Mutating a nanobody against a STAS domain

A methionine, long, flexible and oily, sits on a helix of this STAS domain-containing protein, among prolines and small hydrophobic residues. Elsewhere in the site, arginines flank a short strand.

Target: MPVLKIGRVLLVSIQTDLDDRAVLDLQEDLSERVVTSGAAGVVIDISALEIVDSFVGRMLATIAAVSRLLGAETVVVGMRPPVAMTLVELGLSLPGVRTALNLERGLVLVRRLSAETE

Starting nanobody: QVQLQESGGGLVQPGGSLRLSCTASESISDIYAVGWYRQISGKERELVARIYIDNGSTDYSDSVKGRFTITRDNTKNTVYLQMNSLKRGDTAVYYCNALADEDDELELIWGQGTQVTVSS

Predicted structure:
Amino acid sequence: MPVLKIGRVLLVSIQTDLDDRAVLDLQEDLSERVVTSGAAGVVIDISALEIVDSFVGRMLATIAAVSRLLGAETVVVGMRPPVAMTLVELGLSLPGVRTALNLERGLVLVRRLSAETE
Amino acid sequence: QVQLQESGGGLVQPGGSLRLSCTASESISDIYAVGWYRQISGKERELVARIYIDNGSTDYSDSVKGRFTITRDNTKNTVYLQMNSLKRGDTAVYYCNALADEDDELELIWGQGTQVTVSS
């Protein structure tokens, strides 16, 4: 799963059919990339997912928690209101998961959060 | 700070009707969805109806389909829930919420709730 870098922000898009192995590989790759690149933020795009369940929510919370320990703020973005509604509800229930509607707003949010912690 | 205000609750006999209103305290240009939820005493809050602002599509819980209708007034910051053929089991506190953007972050904004009581 490709991890893109935009300035000091890492971007990854979650695809459908994500299994336990793919989740673990993503967590390891993101952690390595945060450390090696010195990234200040991570944006996770879940717009390709039609359903966000507790498994996906826990995966997102774990990524956010690990990234924060490594010095990076995490924002999750969803492109459609039904997915965004579910995402926000998960964010209210799970520590460290911040949300924005889309990539454009997510990049603004993550950069602002990163500046506030510096 | 934006707040939501519910109104229109009250006491009604079985088979009666009520119309709930959800009004924002100020104009919000970046609202993406508005929902009505209810909390029946002793139970968790549950979805009743939702409307998506971009395309007007709606969702209803199975227990209210055909009896309740959610609509939006395009000239006001108001969303309505028309409740017909009310049953004793519809007795609950009804809450509205809105999915809105605030400072580039998505938030759910909740109202305070309005009581609906269906009793003879």

All structures and binding changes here came from computation, not measurement. Residues are numbered sequentially along each chain, without an antibody numbering scheme. Each trial added mutations to the working design, the best nanobody so far.

In the first trial, scoring placed Y52R/L99V/D101R far below the starting design in predicted binding. No reliable pose emerged. Binder Tyr52 had rested against target Pro81 and Pro82, Leu99 had touched target Ala84, and Asp101 had formed a salt bridge with target Arg105. Arginine at 101 may have turned that attraction into repulsion.

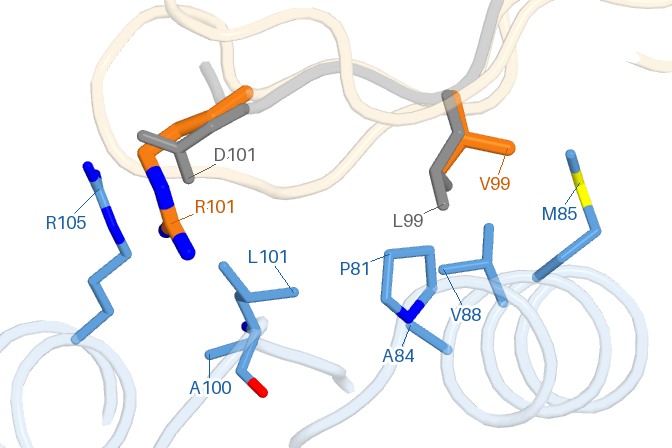
L99V and D101R overlaid on the earlier pose near Ala84 and Arg105, with old side chains gray, new ones orange and target residues blue. Each close-up shows one of several predicted models, with close polar atoms joined by dashes; the text goes by what most predictions agree on, which may be fewer bonds.

E105A/L106I/L108F weakened predicted binding. In the binder's CDR3 loop, Ile106 kept a backbone hydrogen bond to target Thr99, and Phe108 reached beyond target Val88 to Met85, Glu89 and Leu92. However, Ala105 could not pair with target Arg98, and binder Asp104 lost its bridge to Arg105. The added packing apparently did not repay the lost charge pairs.

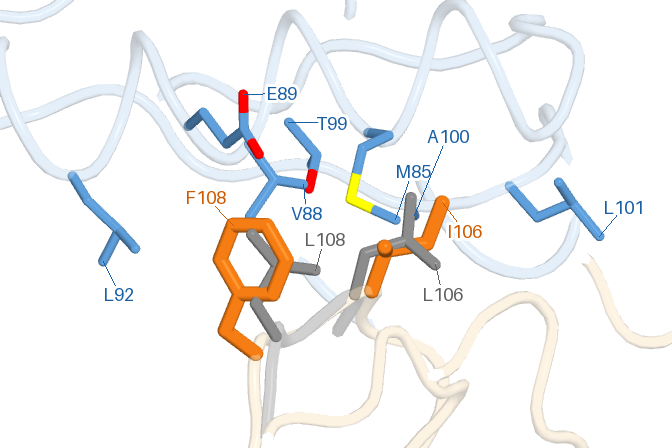
L106I and L108F beside target Met85, Val88 and Thr99.

D103G/D104G against the working design was a predicted win for the working design. Binder Asp103 had hydrogen-bonded to target Arg112 through a backbone atom, and Asp104 had bridged both Arg105 and Arg112. The glycines only grazed the target, probably leaving those arginines short of acidic partners.

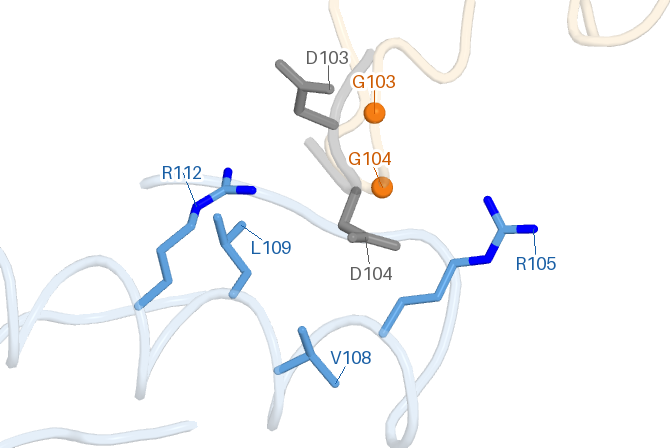
D103G and D104G near target Arg105 and Arg112.

The D103I/L108I variant lost much of its predicted affinity, and its placement was uncertain. Isoleucine removed an acid beside target Arg112 and moved the branch point of the side chain touching target Val88. Either change could have been responsible.

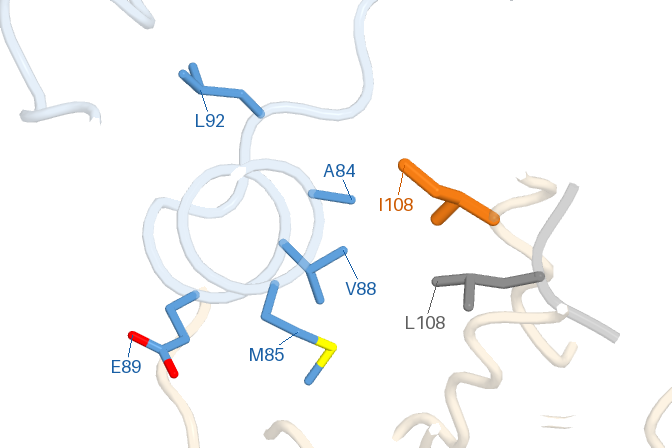
L108I near target Met85 and Val88.

D54W/D104E/E105D scored far below the working design in modelled binding, without a dependable pose. Binder Asp54, in CDR2, had made no lasting contact. The other mutations preserved charge but altered the reach of the acids facing target Arg105, Arg112 and Arg98. Geometry may have mattered, as may the tryptophan's bulk.

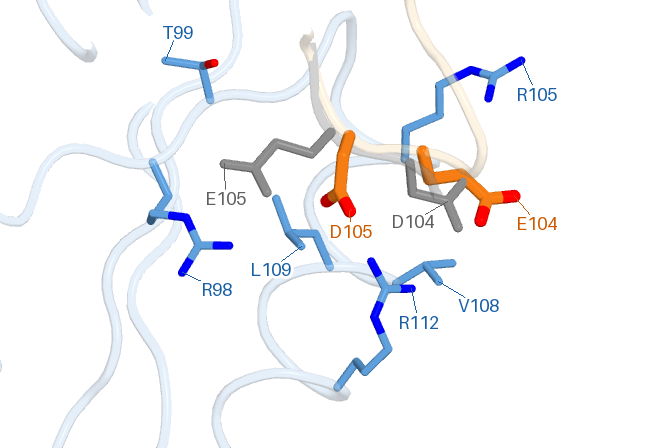
D104E and E105D overlaid on the earlier pose near target Arg98, Arg105 and Arg112.

D54Q/L99G reduced predicted binding. Binder position 54 still had no steady partner, while Gly99 gave up the leucine's contact with target Ala84 and just brushed Met85. Lost hydrophobic cover on this helix was the likelier cause.

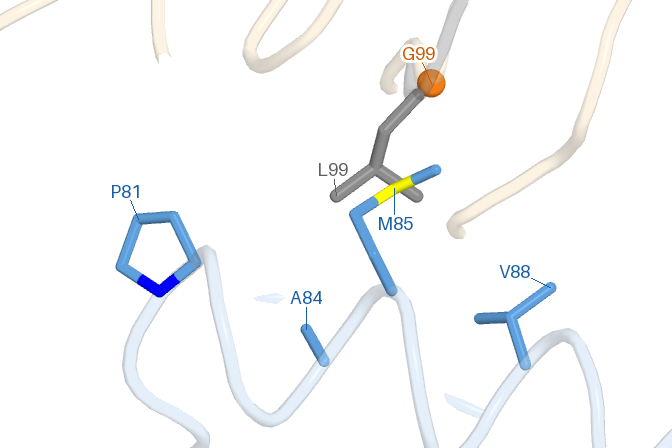
L99G near target Ala84 and Met85.

Between D101T/D104G/E105D and the working design, the predicted advantage went to the variant, which became the working design. The pose shifted. Binder Thr101 traded the Arg105 salt bridge for contact with target Thr99, and Gly104 took over from Leu106 in bonding to the Thr99 backbone. Asp105 kept the bridge to target Arg98, Asp103 gained one to Arg112, and binder Tyr32 and Asp54 reached Ala84 and Pro81, respectively.

Glycine's flexibility plausibly let the loop settle against the strand. Yet D104G and E105D had each appeared in a losing trial, so the benefit seemed to depend on the combination, perhaps including the retained Asp103.

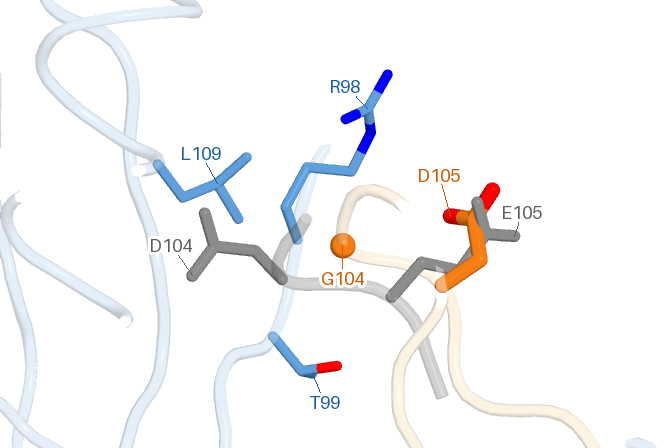
D104G and E105D near target Arg98 and Thr99, with the old binder overlaid on the new pose.

The A33G/G104F variant suffered a large drop in computed affinity and had no trustworthy pose. Binder Ala33 had only skimmed target Met85, whereas Gly104 had bonded to the Thr99 backbone. A phenyl ring may have been incompatible with that close approach.

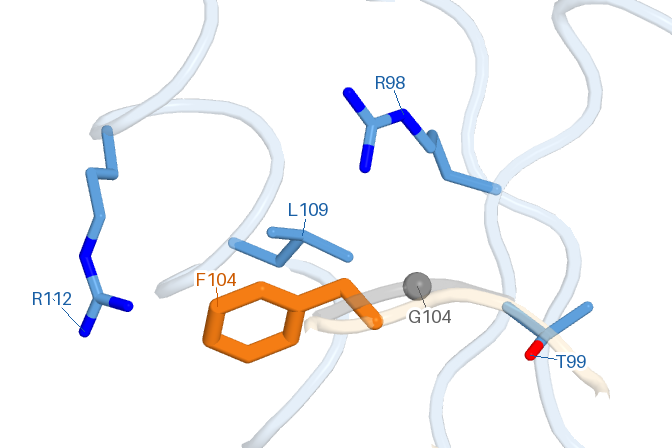
G104F near target Arg98 and Thr99.

Scoring put I31W/Y32R/L108I well below the working design in predicted binding, with the pose unresolved. In CDR1, binder Ile31 had lacked a steady contact, but Tyr32 had covered target Met79, Pro81, Ala84 and Leu101, a nonpolar patch likely to suit arginine poorly. L108I, by the target helix, was again a possible contributor.

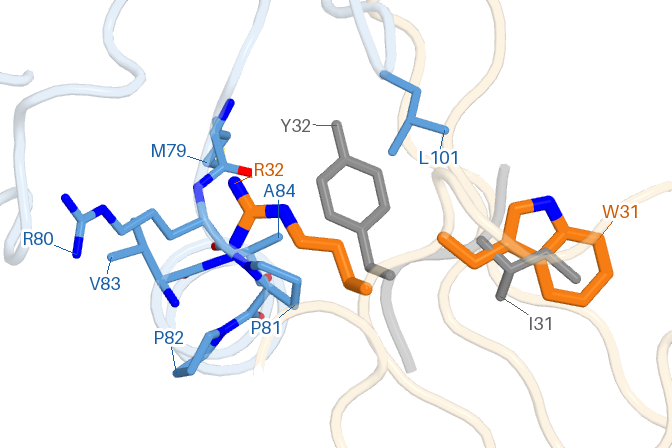
Y32R and I31W overlaid on the earlier pose near target Met79, Pro81 and Leu101.

D54P/L99V sharply weakened predicted binding, and no convincing complex formed. Binder Asp54 had touched target Pro81, and Leu99 had by now spanned Ala84, Met85 and Val88. Valine may have been too short, or proline may have distorted CDR2.

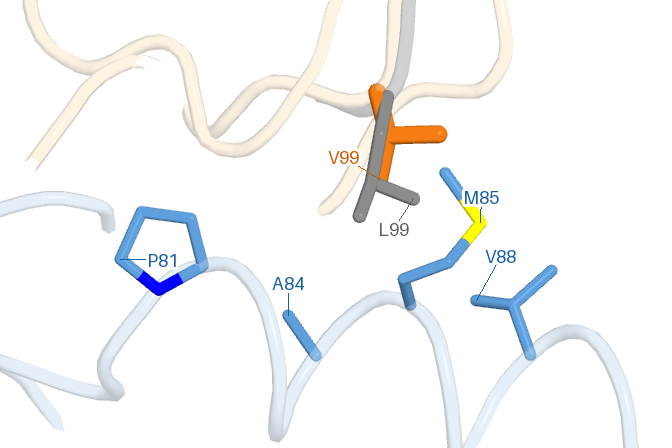
L99V overlaid on the earlier pose near target Ala84, Met85 and Val88.

Y32L/I53L came out ahead of the working design in modelled binding and replaced it. Binder Leu32 kept only Pro81 of the tyrosine's target partners, and position 53 had no steady contact before or after. The contacts did not explain the gain.

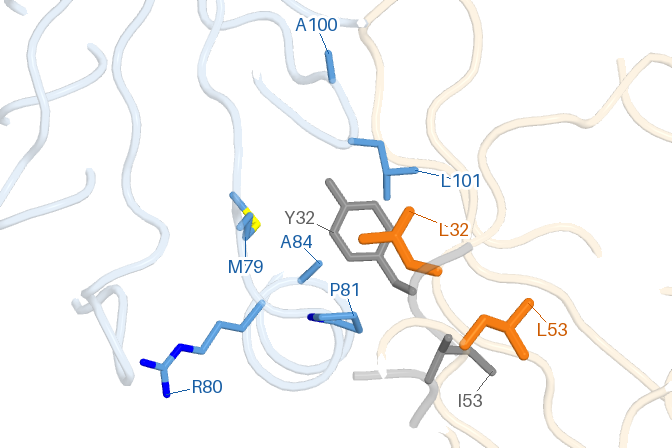
Y32L and I53L near target Met79, Pro81 and Leu101.

The D30N/G104D variant lost predicted affinity heavily and could not be placed reliably. Neutral asparagine removed the charge with which binder Asp30 had come to bridge target Arg105. Aspartate at 104, though present at the start, may no longer have fitted the loop's new position against Thr99.

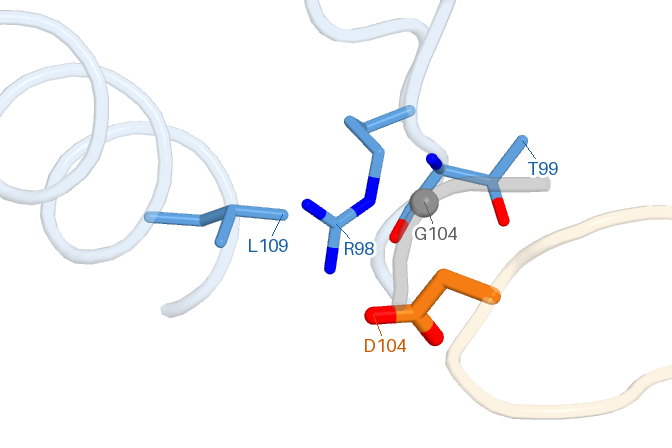
G104D near target Arg98 and Thr99.

S29N/Y52I/G104F ranked far beneath the working design in computed binding, again with no secure pose. Binder Ser29 had made only glancing contact with target Arg105. More probable causes were losing the Tyr52 ring from the target's prolines and adding bulk beside Thr99.

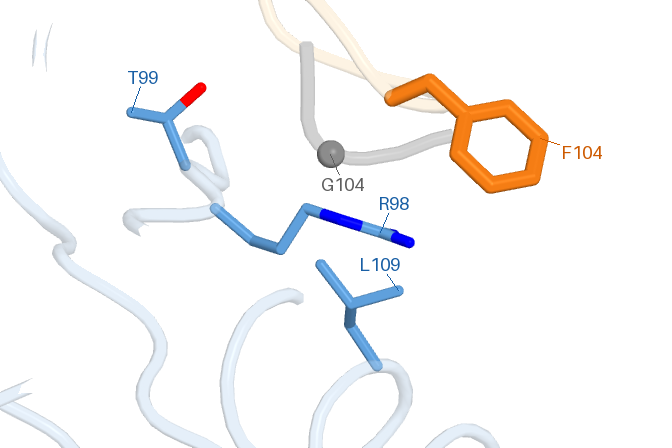
G104F overlaid on the earlier pose near target Arg98 and Thr99.

I31L/L32Y improved predicted binding and was carried forward. Binder Tyr32 regained target Met79, Ala84 and Leu101 alongside Pro81, while Leu31 made no steady contact. Binder Asp30 lost its packing with Arg105, Tyr37 its hydrogen bond to Glu89, and Gly104 one hydrogen bond to Thr99. The broader ring may have helped, although leucine at 32 had also been part of a gain. With tyrosine restored, the net advance over the seventh trial came from I31L and I53L, perhaps through loop shape.

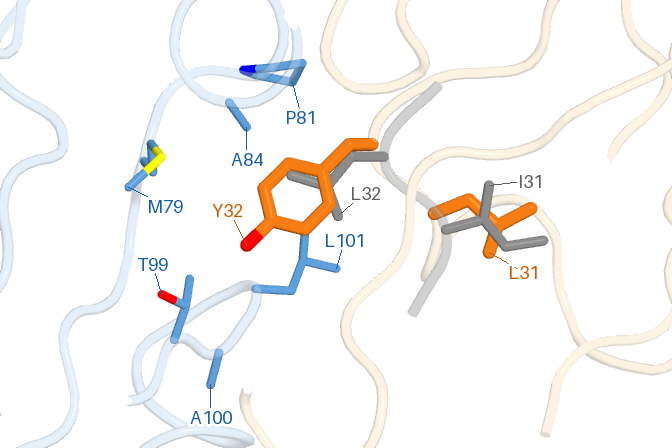
L32Y and I31L near target Met79, Pro81, Ala84 and Leu101.

Y52V/L108V against the working design gave the working design a wide predicted advantage. Binder Val52 touched target Met85 instead of the prolines, and Val108 kept Val88 but lost Met85. The pose moved, adding contacts with Met85 and Glu89 but separating binder Asp30 from Arg105, and Tyr32 from Ala84 and Leu101. The shorter side chains seemed unable to hold the earlier orientation.

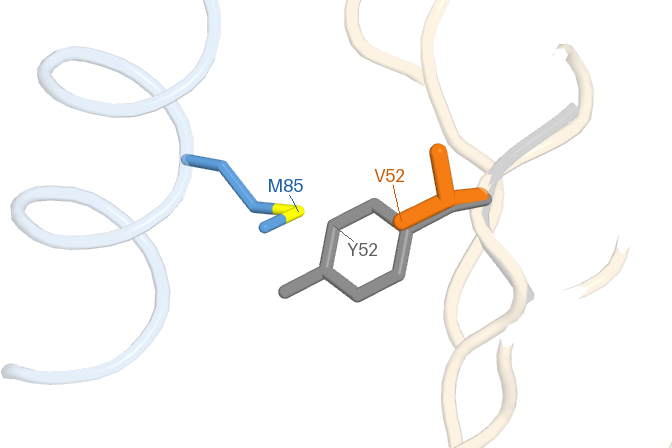
Y52V near target Met85, with the old binder overlaid on the new pose.

The R50E/D103I variant shed much of its predicted affinity, and its pose was doubtful. Binder Arg50 had lain against target Met85 and bridged Glu89, which glutamate would be expected to repel. Isoleucine also could not replace the Asp103 bridge to target Arg112.

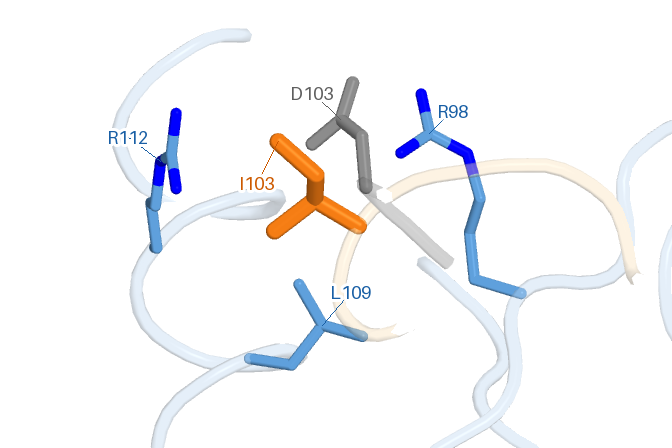
D103I near target Arg98, Leu109 and Arg112.

The best design came from the fourteenth trial and carried I31L/I53L/D101T/D104G/E105D. Its predicted binding was far better than at the start, and its interface was modelled with confidence.

Final nanobody: QVQLQESGGGLVQPGGSLRLSCTASESISDLYAVGWYRQISGKERELVARIYLDNGSTDYSDSVKGRFTITRDNTKNTVYLQMNSLKRGDTAVYYCNALATEDGDLELIWGQGTQVTVSS

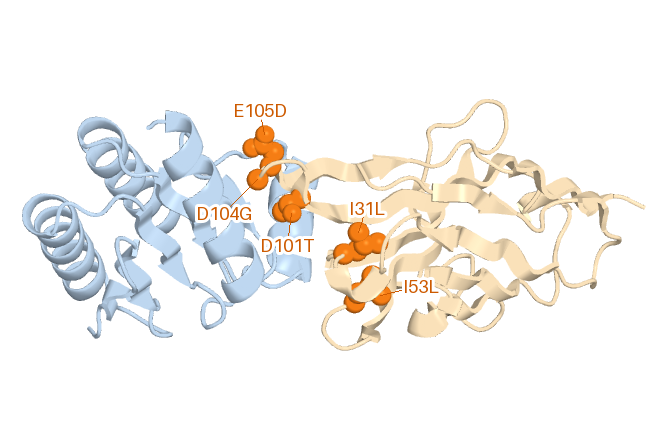
The final complex, with the target pale blue, the binder pale orange and side chains differing from the start as orange spheres.

No mutation was tested alone, so lessons about single positions remain inferences. The predictions favored hydrophobic cover over the target's Met79 to Val88 stretch: binder Tyr52 on the prolines, Tyr32 (or leucine) by Pro81, and leucines at 99, 106 and 108 around Ala84, Met85 and Val88. At the target strand, they favored Gly104 bonding to the Thr99 backbone, with Thr101 alongside. Around these, they favored complementary charges: binder Asp30 for Arg105, Asp103 for Arg112, Arg50 for Glu89, and probably an acid at 105, although its bridge to Arg98 was not among the final contacts.

The predictions argued against shortened or beta-branched side chains at binder 52, 99 and 108, arginine at 32 or 101, stripping or reversing the paired charges, and replacing Gly104 once the loop lay against the strand.